Scientist: A glutamate stands out at this site, in the His-Glu-x-x-His motif typical of metallopeptidases. The target is a metallopeptidase family protein from Bacillota, possibly just one domain of it.

Target sequence: MMLSIERVNQLLDEAVEDYPPQLLRQLTGGIVLLEDTVPDPDAGAEVYVLGEYCWDGLGRYIRLYYGSFAAVLSQEPEEVWAEELRRTLRHELTHHVEGLAGERSLERRDARQLEAFRSAGAYPPGGAGEEA

Starting minibinder, 69 residues: DAERFRSFAFVFRVNGELQYVTVSEREYREIIASPAPEAFAERLRERRGEEDEEELLELARRRGLLEPQ

A model of the two together, with the target as the first chain:
Amino acid sequence: MMLSIERVNQLLDEAVEDYPPQLLRQLTGGIVLLEDTVPDPDAGAEVYVLGEYCWDGLGRYIRLYYGSFAAVLSQEPEEVWAEELRRTLRHELTHHVEGLAGERSLERRDARQLEAFRSAGAYPPGGAGEEA
Amino acid sequence: DAERFRSFAFVFRVNGELQYVTVSEREYREIIASPAPEAFAERLRERRGEEDEEELLELARRRGLLEPQ
């Protein structure tokens, strides 16, 4: 069955409500359902982008692509649409959680690595790191 | 500084029948790098259980982003 974008947005809102607000606090750009269908033009097979987690100068945000879901799920019952939306949302939220946790861990690790490096009197590693 | 992570639907055939699997970007790259992409995609689809938000919440608790339950 083909769900309207309005119905899919309702299903998405329901899926989002299952998550505690503390998890979503730093998702400053929110979660947006866009009408676009986003195929991968480089694929030798039929592939669609369902969603993205982005962390850039605009903040942290999730985009989901209604047209891509429709291209894949148009013959599926509504329950399958809800399941796939929830799966995609969880996938992108996992990146959000890992990014937040990694940011904090990298700060501590890099401080220790820089101290060890300076004590050895050698060259800095030039790696991915920051200091608080 | 900018990071972007995408999720994909990979559409493929098994015994002439169309199937799909939802995959991460890493999984997508593994499928297309496989000598047998459709068979690899089928195995991923068969191994997928029902998604459970509780696994994500446990990860967040372990990482200190939520209070323990």
């Amino acid at each position: 069955m083909m769900l309207s974008i309005e119905r899919v947005n309702q299903l998405l809102d329901e899926a989002v409500e299952d998550y505690p607000p503390q998890l979503l606090r730093q998702l400053t750009g929110g979660i947006v359902l866009l009408e676009d269908t986003v195929p991968d033009p480089d694929a030798g097979a039929e592939v669609y982008v369902l969603g993205e987690y982005c962390w850039d100068g605009l903040g942290r945000y999730i985009r989901l692509y209604y047209g891509s879901f429709a291209a894949v799920l148009s013959q599926e019952p509504e329950e399958v649409w809800a399941e796939e939306l929830r799966r995609t949302l969880r996938h992108e939220l996992t990146h959000h959680v890992e990014g937040l946790a990694g940011e904090r861990s990298l700060e501590r690790r890099d401080a220790r690595q820089l101290e060890a490096f300076r004590s050895a009197g050698a060259y800095p590693p030039g790696g991915a790191g920051e200091e608080a | 500084d900018a990071e972007r992570f995408r999720s994909f639907a990979f559409v493929f055939r098994v015994n002439g029948e169309l199937q799909y699997v939802t995959v991460s970007e890493r999984e997508y790259r593994e499928i297309i790098a496989s000598p047998a992409p459709e068979a690899f995609a089928e195995r991923l689809r068969e191994r997928r259980g029902e998604e459970d938000e509780e696994e994500l919440l446990e990860l967040a608790r372990r990482r200190g982003l939520l209070e323990p339950q």

Colleague: That glutamate is the target's Glu92. The binder's first strand pairs with a target strand beside it, while its second strand and third helix lie against target helices. All structures and binding outcomes here are predictions, with no measurements behind them. Each trial mutates the template, meaning the best binder so far.

Scientist: Is the tyrosine 20 to serine variant predicted to retain less affinity than the starting template?

Colleague: Yes, less, so the template stays. On the second strand, Tyr20 packs against the target's Val72, Leu73 and Glu84 and hydrogen-bonds to Glu84. Serine only grazes Glu84 and Arg87, probably too short to fill the space. The pose shifts, and some strand pairing is lost.

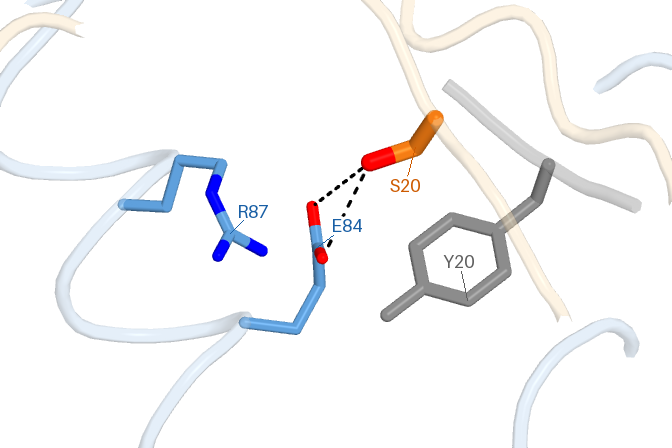
Tyrosine 20 to serine near target Glu84 and Arg87, with the old binder laid onto the new pose, the old side chain gray, the new one orange and target residues blue. In every panel, a dashed line is a polar contact in that particular model; the text counts only contacts that most of the models share.

Scientist: Tell me whether phenylalanine 5 to histidine, with glutamate 50 to aspartate, gains or loses predicted affinity.

Colleague: It gains, and becomes the template. His5, on the first strand, keeps the backbone hydrogen bond to target Tyr53 and contact with His95, but stops packing against Tyr53. In a loop, Asp50 approaches the like-charged target Glu83, where glutamate had no steady contact. Neither change explains the gain, and neither can be credited alone.

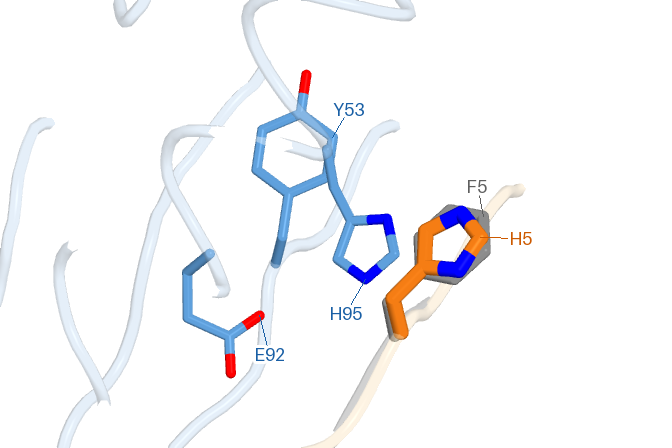
Phenylalanine 5 to histidine, with target Tyr53, Glu92 and His95.

Scientist: Would phenylalanine 10 to asparagine make a stronger or weaker candidate?

Colleague: Much weaker, the prediction suggests, so we drop it. Phe10, on the first strand, covers the target's Ala45 and Val47. With asparagine, no reliable pose emerges. A small polar group presumably suits that nonpolar patch poorly.

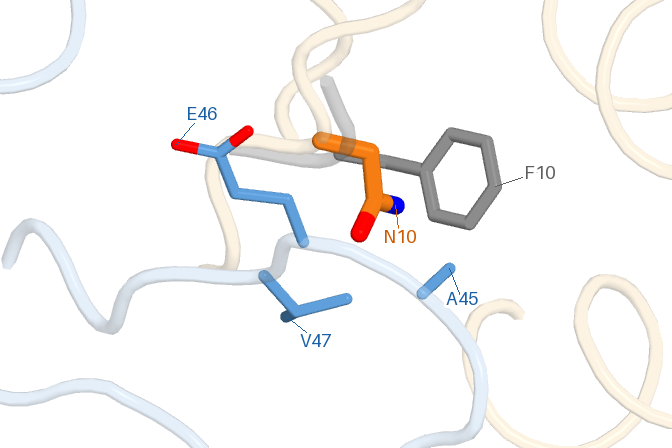
Phenylalanine 10 to asparagine, laid onto the earlier design's pose, with target Ala45, Glu46 and Val47.

Scientist: Claim: the leucine 56 to glutamate variant and the template are predicted to bind about equally. True or false?

Colleague: True, and the template stays. Leu56, in the third helix, nestles among the target's Tyr19, Leu23, Arg90, Leu93, Thr94 and Val97. Glutamate trades that packing for a salt bridge to Arg90, and binder Asp52 replaces Glu51 at the target's Arg87 and Arg90. The charge pairing may offset the lost packing.

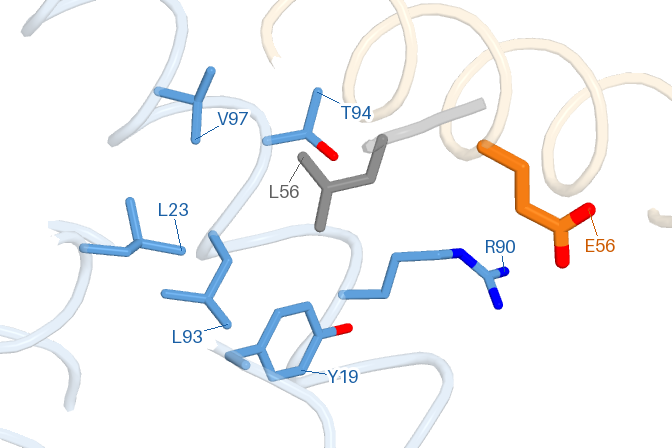
Leucine 56 to glutamate, with target Tyr19, Leu23, Arg90, Leu93, Thr94 and Val97.

Scientist: Is binding expected to be better with tyrosine 20 to leucine plus arginine 48 to tyrosine?

Colleague: No, far worse, so both are discarded. Tyr20 had its packing and hydrogen bond, while the loop residue Arg48 only brushed target Arg87. The variant has no dependable pose. Losing Tyr20 is a plausible cause, but this trial cannot separate the mutations.

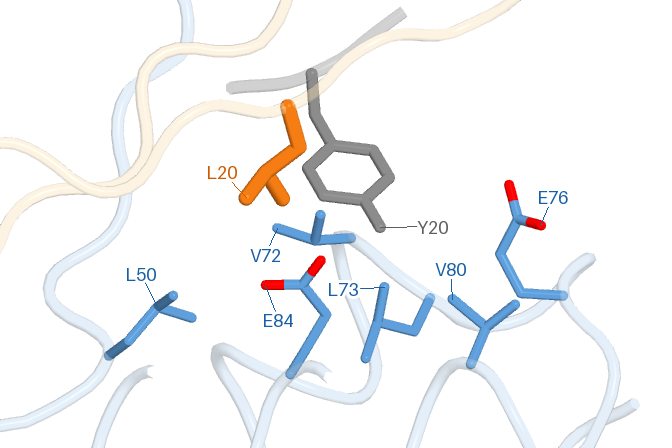
Tyrosine 20 to leucine, laid onto the earlier design's pose, near target Val72, Leu73 and Glu84.

Scientist: Assess whether arginine 63 to alanine damages predicted binding.

Colleague: It doesn't; predicted binding improves, giving a new template. Either side chain, in the third helix, touches target Ala101, and binder Glu51 actually loses its contacts with the target's Arg87 and Arg90. The contacts leave the gain unexplained.

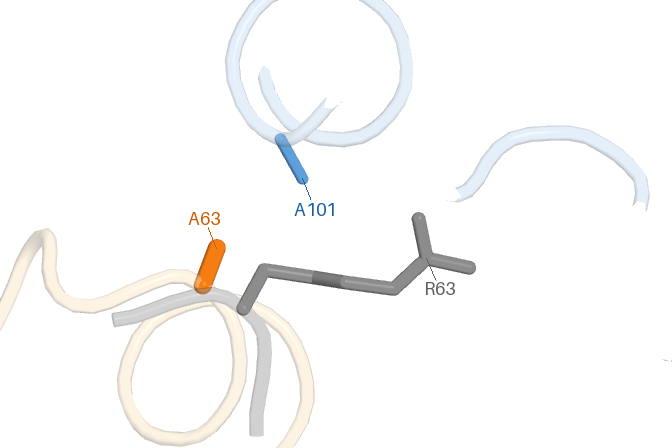
Arginine 63 to alanine, with target Ala101.

Scientist: Does the phenylalanine 12 to methionine variant retain less predicted affinity?

Colleague: Yes, less, so Phe12 stays. Neither residue at this first-strand position steadily touches the target. The ring may support the binder's own fold.

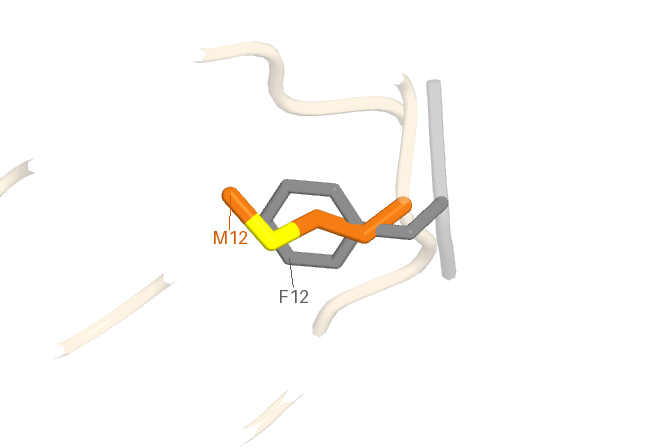
Phenylalanine 12 to methionine, with no target residue close enough to draw.

Scientist: Does tyrosine 20 to methionine, with leucine 66 to isoleucine, gain or lose affinity?

Colleague: It loses predicted affinity, and we keep neither. Met20 touches target Glu84 but gives up the hydrogen bond and the packing against Val72 and Leu73. Ile66, in the final loop, keeps target Pro20 and Gln22 but loses Leu23. Binder Val11 also loses packing. Either mutation could be responsible.

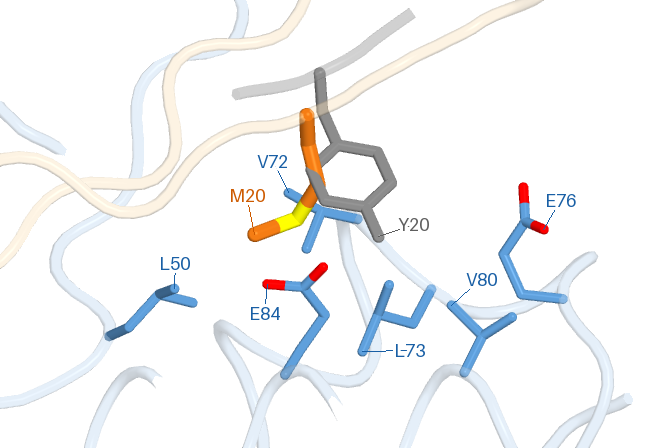
Tyrosine 20 to methionine, near target Val72, Leu73 and Glu84.

Scientist: Is leucine 18 to arginine a stronger or weaker candidate?

Colleague: Stronger, by the prediction, and it becomes the template. Leu18, on the second strand, has no lasting target contact. Arginine forms a salt bridge with the target's Glu46 and hydrogen-bonds to the backbone of Ala71 and Val72. Its length and positive charge seem to reach partners leucine cannot use.

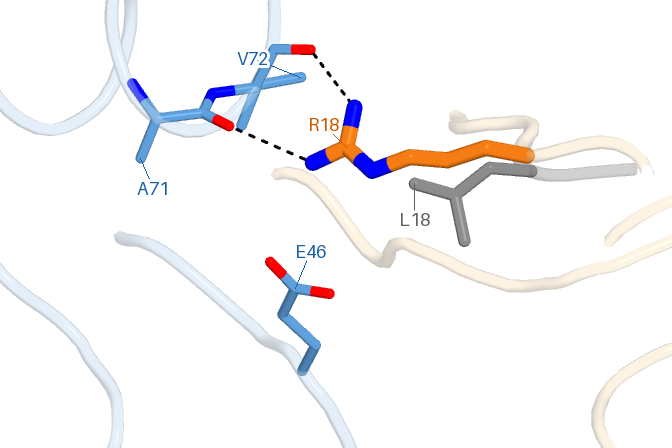
Leucine 18 to arginine, with target Glu46, Ala71 and Val72.

Scientist: True or false: phenylalanine 8 to tyrosine leaves predicted binding about equal.

Colleague: True, so Phe8 stays. Both rings sit against the target's Val47 and Val49 from the first strand. Binder Arg6 gains a salt bridge to target Glu52, without evident benefit.

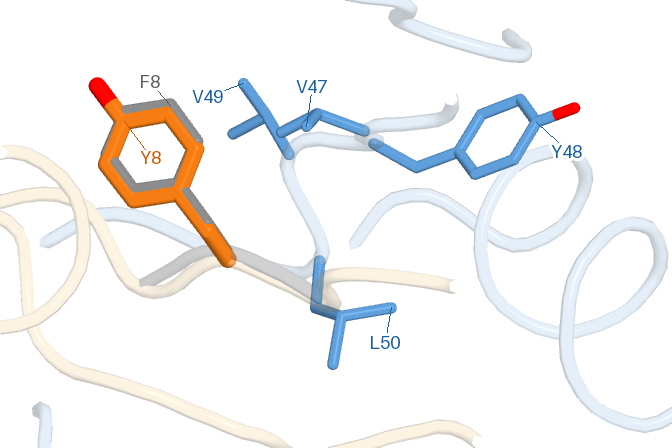
Phenylalanine 8 to tyrosine, beside target Val47 and Val49.

Scientist: Does the binder bind better with histidine 5 to tryptophan?

Colleague: No, predicted binding is about the same, and His5 remains. Tryptophan keeps the backbone bond to target Tyr53 and contact with His95, and adds packing against Tyr53. The larger ring fits without any apparent advantage.

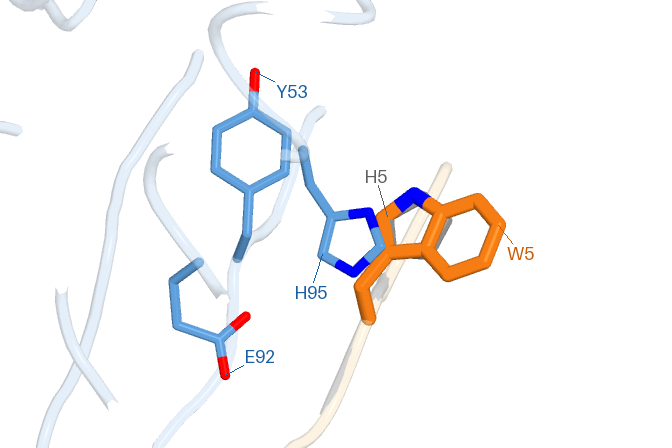
Histidine 5 to tryptophan, with target Tyr53, Glu92 and His95.

Scientist: Assess whether tyrosine 20 to valine, with alanine 63 to tryptophan, damages binding.

Colleague: It does; predicted binding suffers badly, and both are dropped. Val20 keeps only target Val72. Trp63 reaches target Val97 and Glu98 as well as Ala101, while binder Tyr28 loses its hydrogen bond to target Asp40. The loss fits the other Tyr20 replacements, though tryptophan's bulk may contribute.

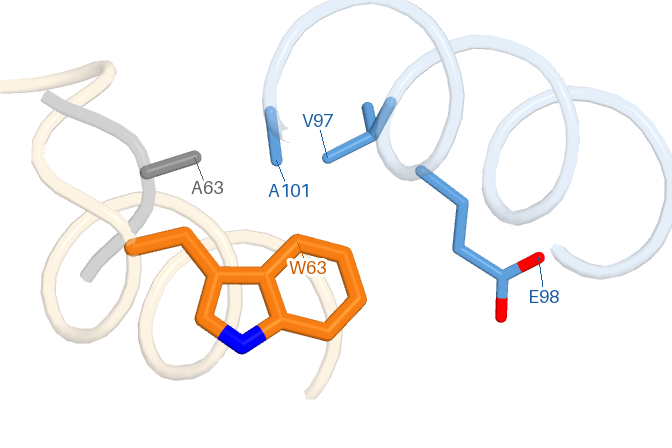
Alanine 63 to tryptophan, with target Val97, Glu98 and Ala101.

Scientist: Does leucine 57 to isoleucine leave less affinity than the template has?

Colleague: No, predicted affinity is about the same, so Leu57 stays. Both touch target Pro20 from the third helix, a contact apparently indifferent to branching.

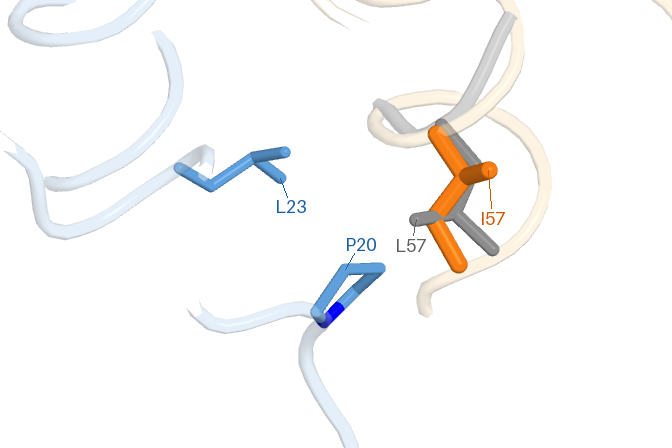
Leucine 57 to isoleucine, with target Pro20 and Leu23.

Scientist: On the current template, does phenylalanine 10 to asparagine gain or lose affinity?

Colleague: It loses predicted affinity, so Phe10 stays. This time Asn10 hydrogen-bonds to the backbone of target Glu46 and touches Val47, but loses Ala45, and binder Val11 loses target Tyr48. The polar bond seems a poor substitute for the ring's packing.

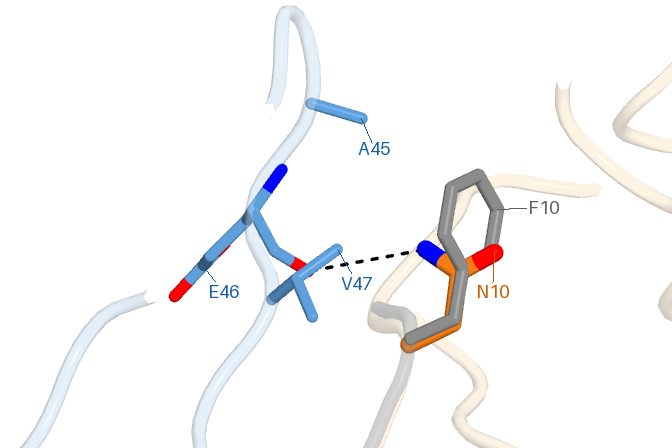
Phenylalanine 10 to asparagine, with target Ala45, Glu46 and Val47.

Scientist: Would alanine 9 to asparagine, with arginine 18 to threonine, be stronger or weaker?

Colleague: Far weaker, as modelled, so the template stands. Asn9, on the first strand, still touches target Leu50 and Val72 but loses the backbone bond to Tyr48. Thr18 makes none of arginine's contacts, and binder Tyr20 loses its bond to target Glu84. Crowding at position 9 and lost reach at 18 could both matter.

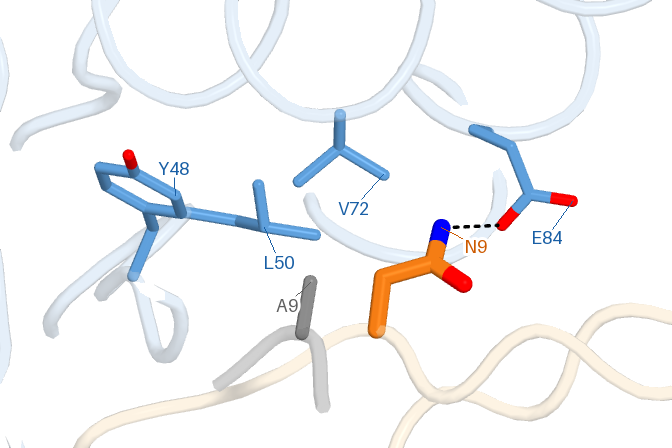
Alanine 9 to asparagine, with target Tyr48, Leu50, Val72 and Glu84.

Scientist: Claim: glutamate 53 to methionine matches the template in predicted binding. True or false?

Colleague: True, roughly, and Glu53 stays. In the third helix, it touches target Tyr19 and pairs with Arg86, but lies near the like-charged Asp18. Methionine packs against Asp18 and Tyr19. Losing both an attraction and a repulsion may cancel out.

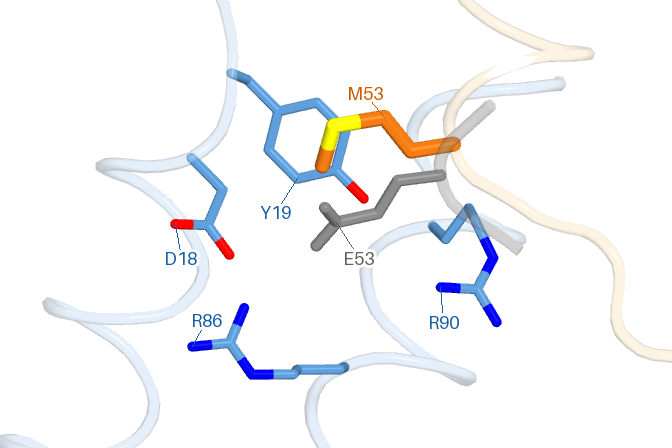
Glutamate 53 to methionine, with target Asp18, Tyr19, Arg86 and Arg90.

Scientist: Is binding better with serine 7 to phenylalanine?

Colleague: Yes, it is predicted to be better, and this becomes the template. Both residues keep first-strand backbone bonds to target Leu50 and Gly51. Serine's hydrogen bond to Glu92 gives way to a backbone one, and the ring packs against the target's Arg87, Thr88 and His91. It probably fills space that serine leaves empty.

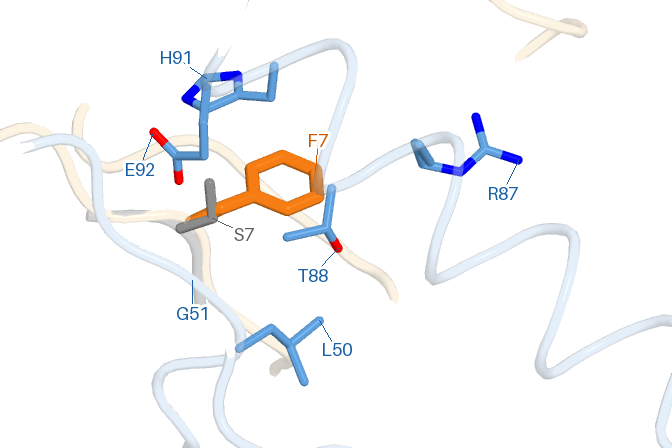
Serine 7 to phenylalanine, with target Leu50, Gly51, Arg87, Thr88, His91 and Glu92.

Scientist: Assess whether phenylalanine 8 to tyrosine damages binding on this template.

Colleague: It doesn't; predicted binding holds steady, and Phe8 stays. Either ring again covers target Val47 and Val49, so the hydroxyl appears to add little.

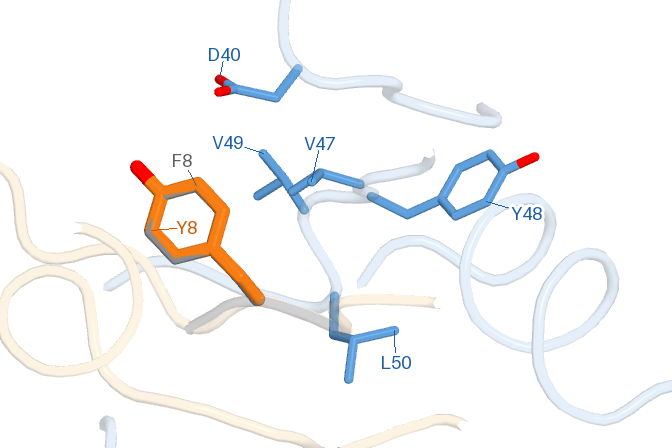
Phenylalanine 8 to tyrosine, with target Asp40, Val47 and Val49.

Scientist: Which design is best overall?

Colleague: The one carrying His5, Phe7, Arg18, Asp50 and Ala63. It is predicted to bind far better than the start, with a confidently modelled interface.

Final sequence: DAERHRFFAFVFRVNGERQYVTVSEREYREIIASPAPEAFAERLRERRGDEDEEELLELARRAGLLEPQ

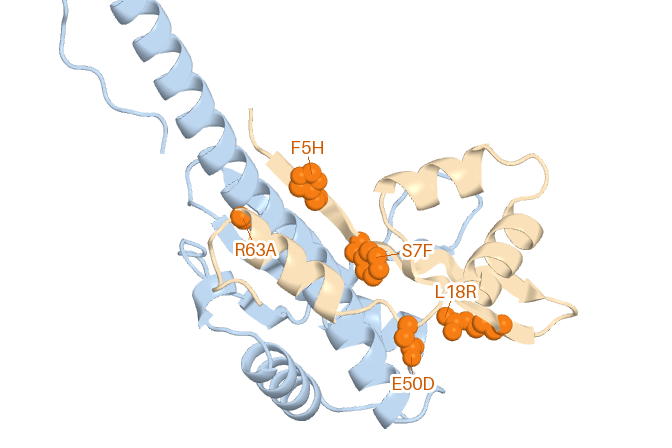
The final complex, with the target pale blue, the binder pale orange and side chains that differ from the start as orange spheres.

Scientist: What does this target want from a binder?

Colleague: The predictions favor a strand paired with the target's own through binder positions 3, 5, 7, 9 and 11. They favor phenylalanine at 7 against target Arg87, Thr88 and His91, and rings at 8 and 10 over target Ala45, Val47 and Val49. On the second strand, they favor arginine at 18 reaching target Glu46, and tyrosine at 20 combining packing with a hydrogen bond to target Glu84.

The third helix covers a largely nonpolar surface, with alanine preferred over arginine at 63, yet tolerates glutamate at 56, isoleucine at 57 and methionine at 53. The predictions argue against shrinking Tyr20, putting asparagine at 10, or swapping Phe12 for methionine, even though Phe12 makes no steady contact with the target.